Binder design notes: a minibinder against an AsnC family transcriptional regulator

The target is an AsnC family transcriptional regulator from Bifidobacterium.

Target sequence: MTEHKGDGSSALDIHGLLEVDYPPVSLDDVDRRLLMLLNEDSSRSQRSLASQLGVSAPTVAERMQRMQRMHVIEHKGIVTNHSALGYPILVVMPMSIEQDANPARIVTALREIPLLTELLLLTGSYDMMARFVVRDHKQLQWLLLERVWSIPGLRHVETMISLGTLCRRSELDVALNDESRNDE

Starting binder sequence: MEEEKETFTISLKNATKEEAREAFDILEEFMEQNEGARLKKITLDKTEDGGRADFEIELEIDREEEE

All structures and all effects on binding described here were computed by prediction models; none was measured in a laboratory.

The first step took the starting design as the parent sequence and made three substitutions in the binder: lysine in place of Ala15, tyrosine in place of Phe24 and leucine in place of Arg52. Ala15 and Arg52 had only grazed the target's Trp149, while Phe24, on helix 1, had packed against the target's Gln141. Compared with the parent sequence, the trio was predicted to reduce affinity for the target, so the parent was kept. Tyr24 still packed on Gln141 and gained a hydrogen bond to the backbone of His137, but Leu52 lost its contact and Phe55 no longer packed on Trp149. The new polar contact probably did not make up for the lost packing.

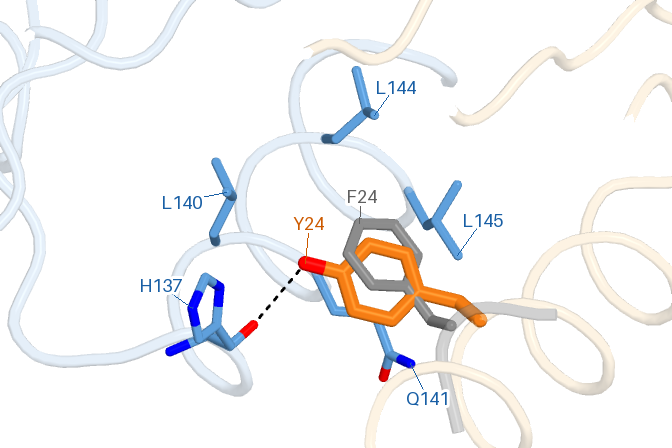
Close-up of tyrosine in place of Phe24, with the old side chain in gray, the new one in orange and the target's His137, Leu140, Gln141, Leu144 and Leu145 in blue. Each close-up shows one of several predicted models, with close polar atoms joined by dashes; the description keeps to bonds found in a majority of the models.

The second step combined isoleucine in place of Phe24, alanine in place of Gly51 and tyrosine in place of Phe55. Gly51, in a loop, had made a backbone hydrogen bond to the target's Trp149, and Phe55, on strand 3, had packed on Leu144, Leu145 and Trp149. With these substitutions the binder was predicted to bind the target less readily, and the parent sequence stayed. Ile24 kept its contact with Gln141, but the Gly51 hydrogen bond was gone and Tyr55 no longer packed on Leu144. A likely reason is that tyrosine's hydroxyl suits this oily pocket less well than plain phenylalanine.

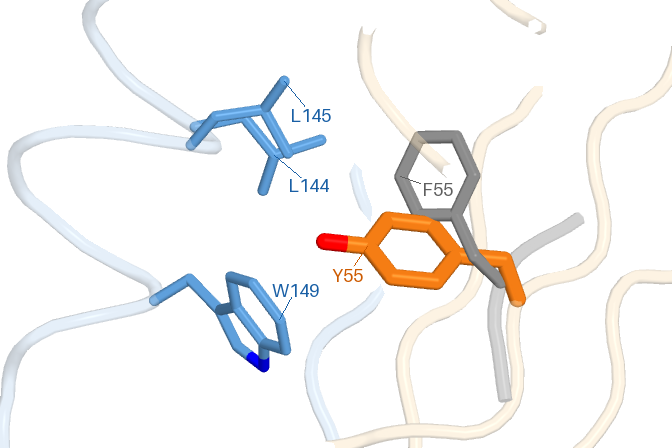
Close-up of tyrosine in place of Phe55, with the target's Leu144, Leu145 and Trp149.

The third step brought arginine in place of Lys17, isoleucine in place of Leu39 and arginine in place of Lys46. Lys17 had packed on the target's Trp149 and hydrogen-bonded to Ser150; Leu39 had packed on Ile161; Lys46 had bonded to the backbone of Trp149 and Ile151. Together, these changes within the binding region were predicted to favor binding, and they were carried forward as the new parent sequence. Arg17 added packing on Leu145 and a salt bridge with Glu146, Ile39 also reached His137, and Arg46 added a hydrogen bond to the backbone of Leu154. Arginine's larger charged group plausibly helped, though the three effects were not separated.

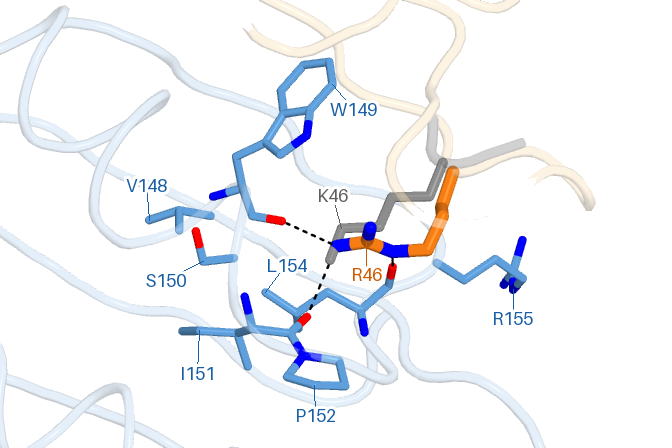
Close-up of arginine in place of Lys46, with the target's Trp149, Ile151, Leu154 and Arg155 among the residues drawn.

The fourth step made isoleucine in place of Glu28, leucine in place of Lys41, proline in place of Gly50 and glutamate in place of Asp62. In the parent sequence Glu28 had no steady contact, Lys41 lightly touched the target's Glu158, Thr159 and Met160, and the other two sat away from the target. Against the target, the fourfold variant was predicted to perform better than the parent, and it became the new one. Ile28 now packed on His137, Lys138 and Gln141, while Leu41 touched the same residues as before. The added nonpolar surface at position 28 is the clearest candidate for the gain, but nothing here isolates it.

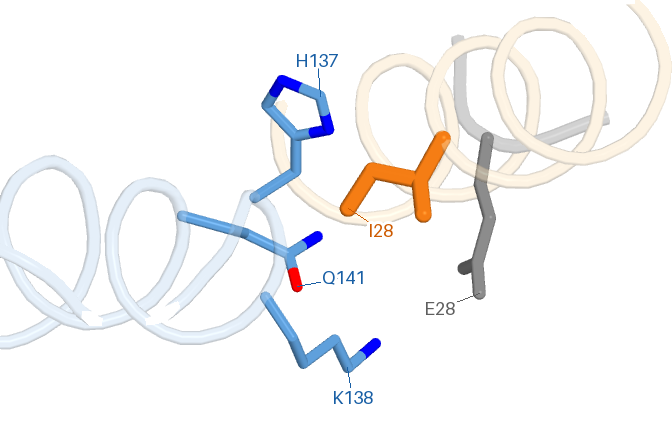
Close-up of isoleucine in place of Glu28, with the target's His137, Lys138 and Gln141.

The fifth step tried glycine in place of Ala15, tyrosine in place of Asp25 and methionine in place of Leu41. Asp25, on helix 1, had held a salt bridge with the target's Lys138 and a hydrogen bond to Gln141. There was reason to expect, from the model, that these substitutions made binding weaker, and the parent sequence was retained. Met41 packed more fully on Glu158 and Met160, yet Tyr25 only brushed Gln141. Losing the negative charge opposite Lys138 probably mattered.

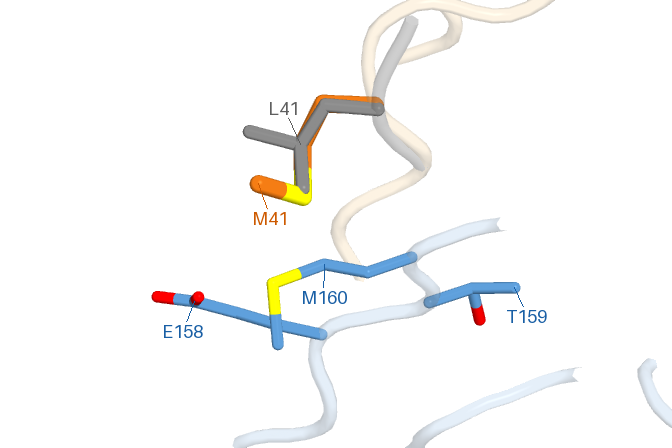
Close-up of methionine in place of Leu41, with the target's Glu158, Thr159 and Met160.

The sixth step put in asparagine in place of Asp25, tryptophan in place of Arg38, tyrosine in place of Leu41 and glutamine in place of Ile42. Arg38 had packed on the target's Leu163; Ile42, on strand 2, had packed on Leu144 and Thr159 and paired through its backbone with Thr159. The four together vs. the parent sequence: predicted weaker, and not carried forward. Asn25 kept hydrogen bonds to Lys138 and Gln141 but not the salt bridge, Trp38 lost its contact, and Gln42 gained a hydrogen bond to Thr159. Polar glutamine beside Leu144 may have been a poor exchange for isoleucine.

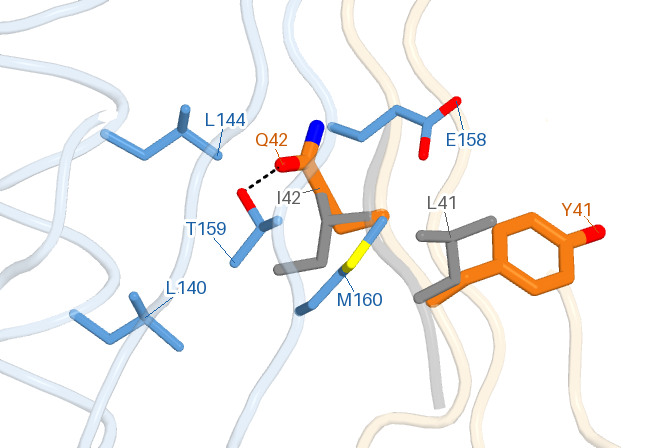
Close-up of glutamine in place of Ile42 and tyrosine in place of Leu41, with the target's Leu140, Leu144, Glu158, Thr159 and Met160.

The seventh step made isoleucine in place of Phe24, valine in place of Ile39 and serine in place of Arg46. Phe24 had packed on the target's Leu140, Gln141 and Leu145, Ile39 on Ile161, and Arg46 had hydrogen-bonded to the backbone of Trp149, Ile151 and Leu154. Compared with the parent sequence, this set was predicted to reduce affinity, so the parent stood. Ser46 kept the strand pairing with Arg155 and found a hydrogen bond to Glu98, but lost all three of arginine's backbone bonds, probably because it is too short to reach them.

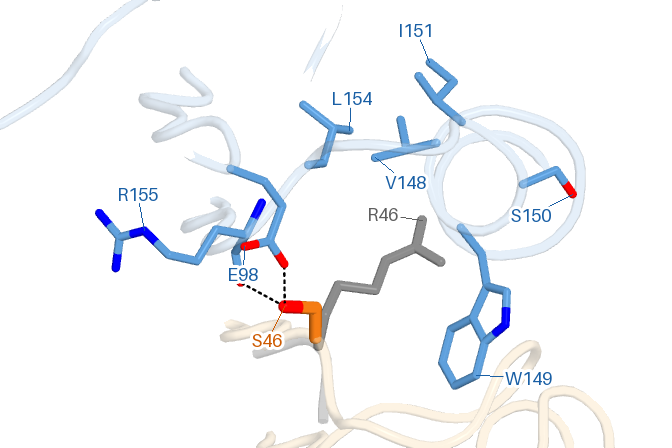
Close-up of serine in place of Arg46, with the target's Glu98, Trp149, Ile151, Leu154 and Arg155 among the residues drawn.

The eighth step introduced serine in place of Thr16, isoleucine in place of Met31 and isoleucine in place of Thr43. Thr16 had grazed the target's Trp149, Met31 had packed on His137, and Thr43 had lightly touched Val157 and Glu158. With all three in place, the binder was predicted to bind the target about as before, and the parent sequence was kept. Ser16 and Ile31 held the old contacts, and Ile43 touched His156 and Val157. These are modest changes in side chains that contribute little or keep their packing, which fits the result.

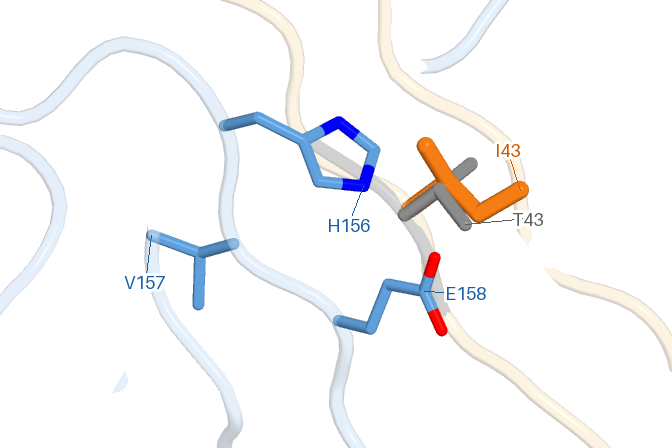
Close-up of isoleucine in place of Thr43, with the target's His156, Val157 and Glu158.

The ninth step combined methionine in place of Arg17, glycine in place of Ala20, alanine in place of Arg21 and glutamate in place of Asp25. Arg17 had packed on the target's Leu145 and Trp149 and bonded to Ser150; Ala20 had packed on the same Leu145 and Trp149; Arg21 had packed on Leu145 and formed a salt bridge with Glu146. These substitutions within the binding region were predicted to disfavor binding, and the parent sequence remained. Glu25 kept the salt bridge with Lys138, but Met17 held only Trp149, and Ala21 kept only its backbone bond to Gln141. Removing two positive charges near Glu146 likely hurt.

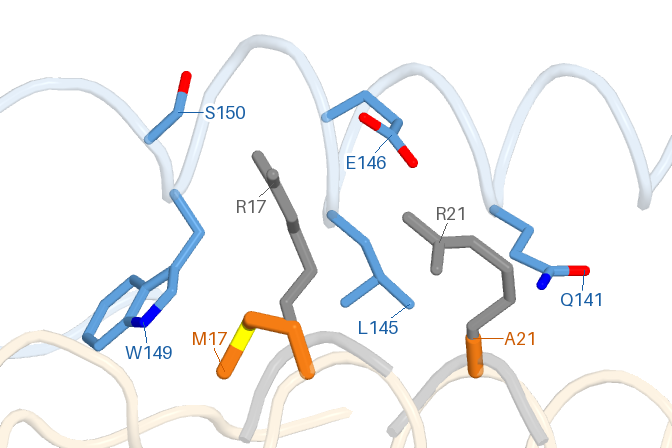
Close-up of methionine in place of Arg17 and alanine in place of Arg21, with the target's Gln141, Leu145, Glu146, Trp149 and Ser150.

The tenth step made lysine in place of Arg17, glutamate in place of Ile28, leucine in place of Ile39 and lysine in place of Leu41. Ile28 had packed on the target's His137, Lys138 and Gln141; the other three had their contacts described above. Against the target, this variant was predicted to perform far worse than the parent sequence, which was retained. Lys17 formed a salt bridge with Glu146, Leu39 still packed on Ile161 and Lys41 packed on Glu158, but Glu28 only skimmed Lys138 and Gln141. The loss of nonpolar packing at position 28 is a plausible contributor; the size of the drop is not fully explained.

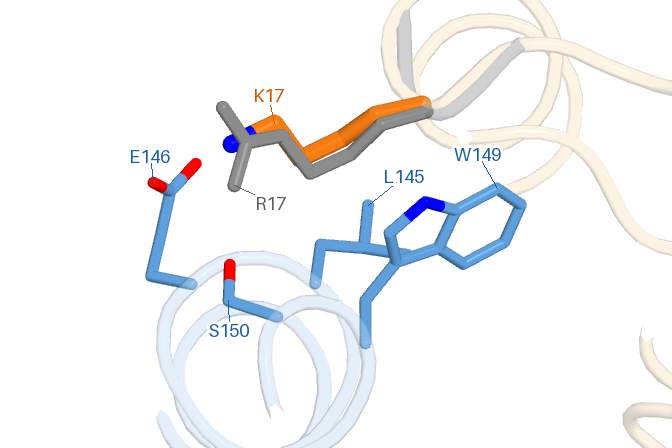
Close-up of lysine in place of Arg17, with the target's Leu145, Glu146, Trp149 and Ser150.

The eleventh step brought serine in place of Thr16, phenylalanine in place of Arg21, methionine in place of Phe24 and methionine in place of Leu44. Leu44, on strand 2, had packed on the target's Trp149 and paired through its backbone with Val157. The model gave reason to expect binding neither stronger nor weaker, and the parent sequence was kept. Phe21 lost the salt bridge but packed on Gln141, Leu145 and Glu146; Met24 let go of Leu140; Met44 added packing on Val157. Gains and losses in nonpolar contact may simply have balanced.

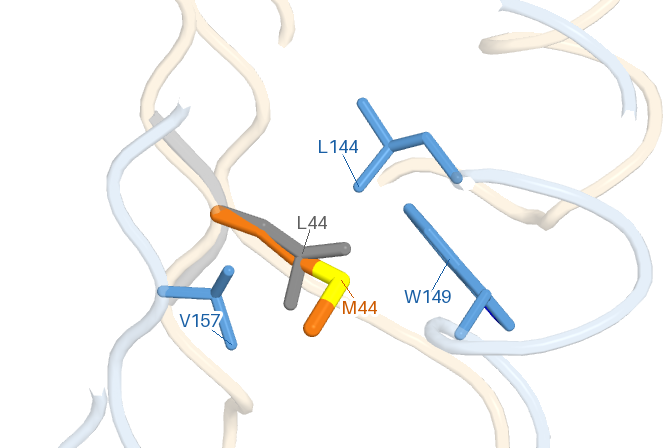
Close-up of methionine in place of Leu44, with the target's Leu144, Trp149 and Val157.

The twelfth step tried methionine in place of Ile42, alanine in place of Gly51, phenylalanine in place of Arg52 and leucine in place of Phe55. Phe55 had packed on the target's Leu144, Leu145 and Trp149, while Gly51 and Arg52 had only grazed Trp149. The quartet vs. the parent sequence: predicted weaker, and set aside. Met42 added packing on Leu140, but Leu55 merely touched Leu144. Without an aromatic ring, position 55 probably could not fill the space beside Trp149.

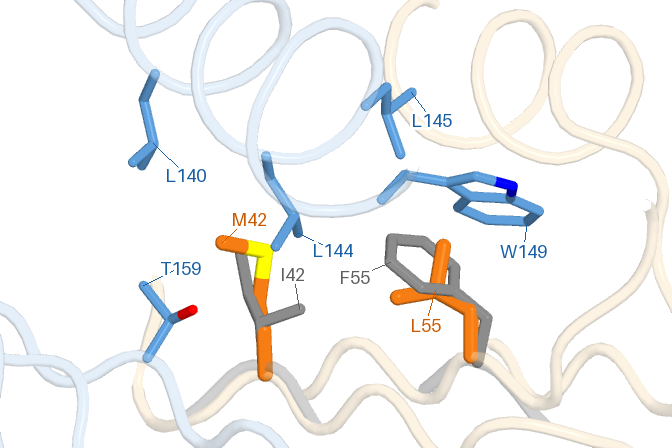
Close-up of methionine in place of Ile42 and leucine in place of Phe55, with the target's Leu140, Leu144, Leu145, Trp149 and Thr159.

The thirteenth step made serine in place of Glu2, lysine in place of Arg17, glutamate in place of Ile28 and lysine in place of Arg46. Glu2 had no steady contact with the target; the other three had their arginine or isoleucine contacts as before. Compared with the parent sequence, the set was predicted to reduce affinity, so the parent stayed. Lys17 lost its packing on Leu145, Glu28 only brushed His137 and Lys138, and Lys46 gave up the bond to the backbone of Leu154. Lysine's smaller hydrogen-bonding group may account for part of this.

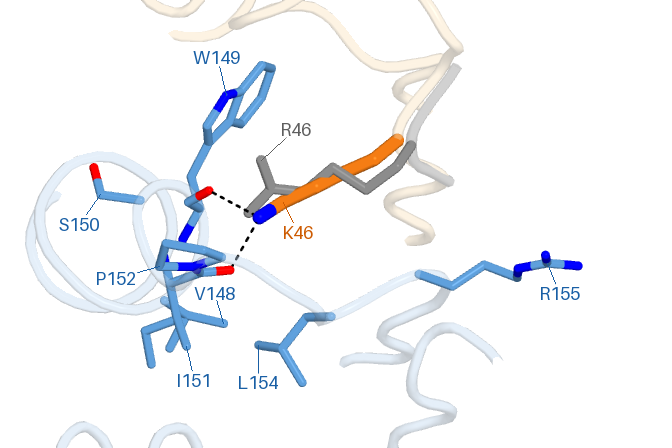
Close-up of lysine in place of Arg46, with the target's Trp149, Ile151, Leu154 and Arg155 among the residues drawn.

The fourteenth step paired methionine in place of Phe24 with methionine in place of Leu44, plus alanine in place of Glu65, a loop residue away from the target. With these substitutions the binder was predicted to bind the target about as before, and the parent sequence was kept. Met24 held the target's Gln141 and Leu145 but not Leu140, and Met44 again gained Val157. Methionine is nonpolar and flexible, which may be why it was tolerated.

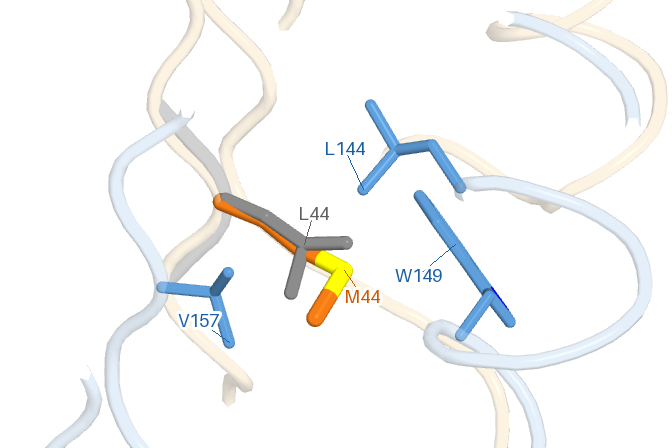
Close-up of methionine in place of Leu44 in this second combination, with the target's Leu144, Trp149 and Val157.

The fifteenth step combined isoleucine in place of Phe24, serine in place of Thr43 and methionine in place of Phe55, whose old contacts were those already given. Within the binding region, the three were predicted to disfavor binding, and the parent sequence remained. Ile24 kept the target's Gln141 and Leu145, Ser43 made only light contacts, and Met55 merely touched Leu144, Leu145 and Trp149. The loss of the aromatic ring at position 55 is the likeliest cause.

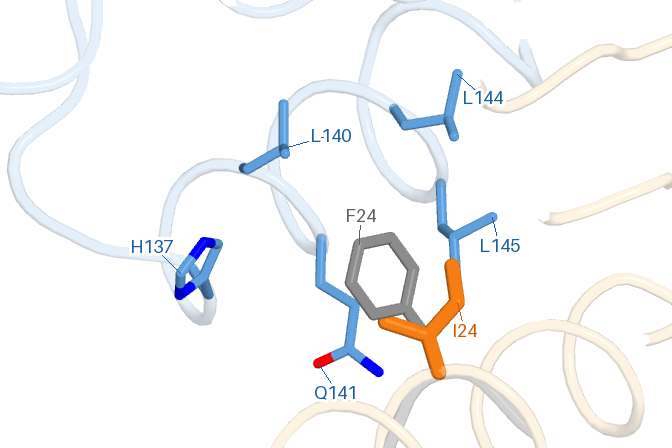
Close-up of isoleucine in place of Phe24, with the target's His137, Leu140, Gln141, Leu144 and Leu145.

The sixteenth step made tyrosine in place of Arg21, alanine in place of Leu27 and methionine in place of Leu44. Arg21 had packed on the target's Leu145 with a salt bridge to Glu146, and Leu27 had no steady contact. Against the target, this variant was predicted to perform better than the parent sequence, and it was carried forward as the new one. Tyr21 packed on Gln141, Leu145 and Glu146 and hydrogen-bonded to Glu146; Met44 reached Val157. Tyrosine offers both an aromatic face and a polar group, which may suit this mixed patch, though the effect of Ala27 was not separated.

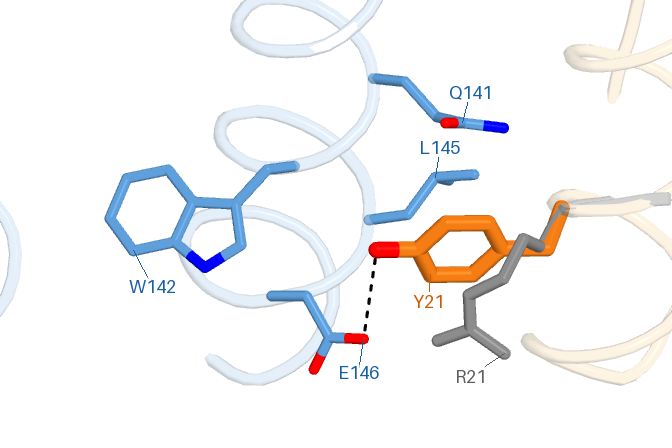
Close-up of tyrosine in place of Arg21, with the target's Gln141, Trp142, Leu145 and Glu146.

The seventeenth step put methionine in place of Thr16, leucine in place of Arg17 and tyrosine in place of Ile42. Arg17 had packed on the target's Leu145 and Trp149 with a salt bridge to Glu146. There was reason to expect, from the model, that these changes made binding much weaker, and the parent sequence was kept. Leu17 kept the packing but, being uncharged, lost the salt bridge. Tyr42 held every contact of the old isoleucine, yet Phe55 lost Leu144 and Leu145. The contacts only partly explain so large a drop.

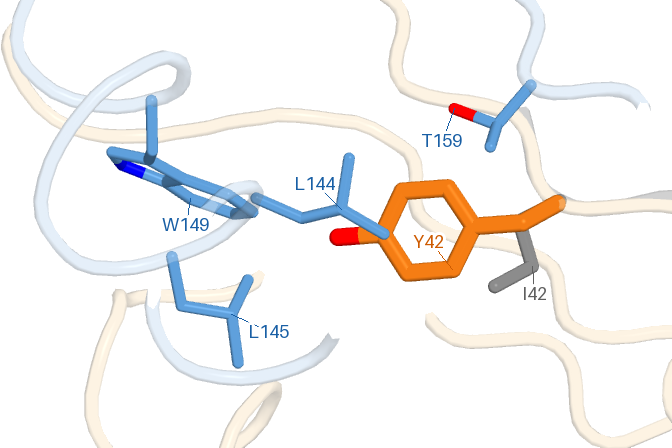
Close-up of tyrosine in place of Ile42, with the target's Leu144, Leu145, Trp149 and Thr159.

The eighteenth step tried valine in place of Ile28, asparagine in place of Arg38, valine in place of Ile42 and glycine in place of Asp45. Asp45 had hydrogen-bonded to the target's His156. The four vs. the parent sequence: predicted weaker, and not adopted. Val28 only touched His137 and Lys138, Asn38 lost Leu163, Val42 lost its packing on Thr159, and Gly45 lost the bond to His156. Each new side chain is smaller, which probably left contacts unfilled.

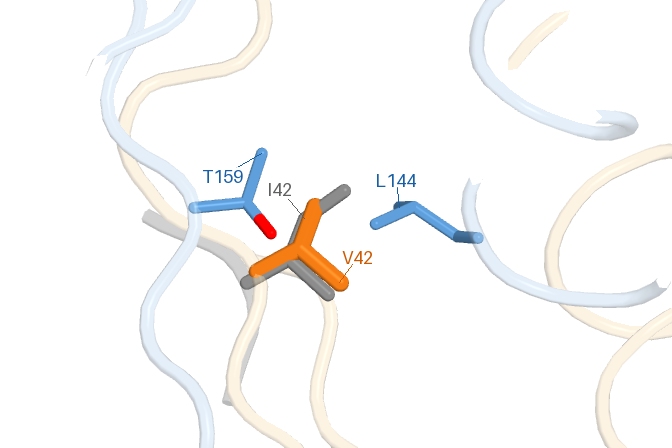
Close-up of valine in place of Ile42, with the target's Leu144 and Thr159.

The best design overall was therefore the one from the sixteenth step, predicted to be far better than the starting design.

Final binder sequence: MEEEKETFTISLKNATREEAYEAFDIAIEFMEQNEGARIKLITMDRTEDPGRADFEIELEIEREEEE

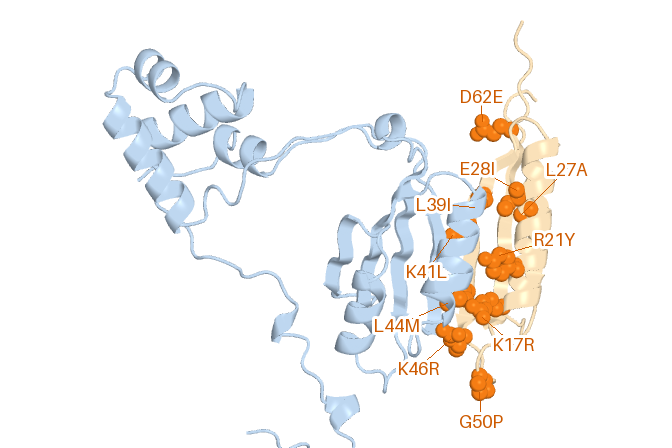
The whole final complex, with the target in pale blue, the binder in pale orange and the side chains that differ from the start as orange spheres.

Taken together, the predictions favor a binder that presents a nonpolar surface to the target's Leu144, Leu145 and Trp149, ringed by well-placed charges. Phe55 is central: tyrosine, leucine and methionine there all came in weaker combinations. Ile42 looks similar, since glutamine, methionine, tyrosine and valine all did too, even though the backbone pairing with Thr159 survived each time. Position 24 wants a large nonpolar side chain; phenylalanine served, methionine was tolerated twice, and isoleucine and tyrosine appeared only in weaker sets. Methionine also suits position 44.

On helix 1, the predictions favor arginine at 17, near Glu146, over lysine, methionine or leucine. They favor isoleucine at 28 over glutamate or valine, and aspartate at 25, facing Lys138. Tyrosine at 21 looks promising and phenylalanine was tolerated, whereas alanine came in a weaker set. On strand 2, arginine at 46 is favored for its bonds to the backbone of Trp149, Ile151 and Leu154; serine and lysine kept fewer of them. Arg38 and Asp45 are also best left alone.

What to avoid, then, is trimming the nonpolar core, dropping the charges that face Glu146 and Lys138, or shortening Arg46. Since nearly every substitution was tested in company, these are leanings for single positions, not proofs.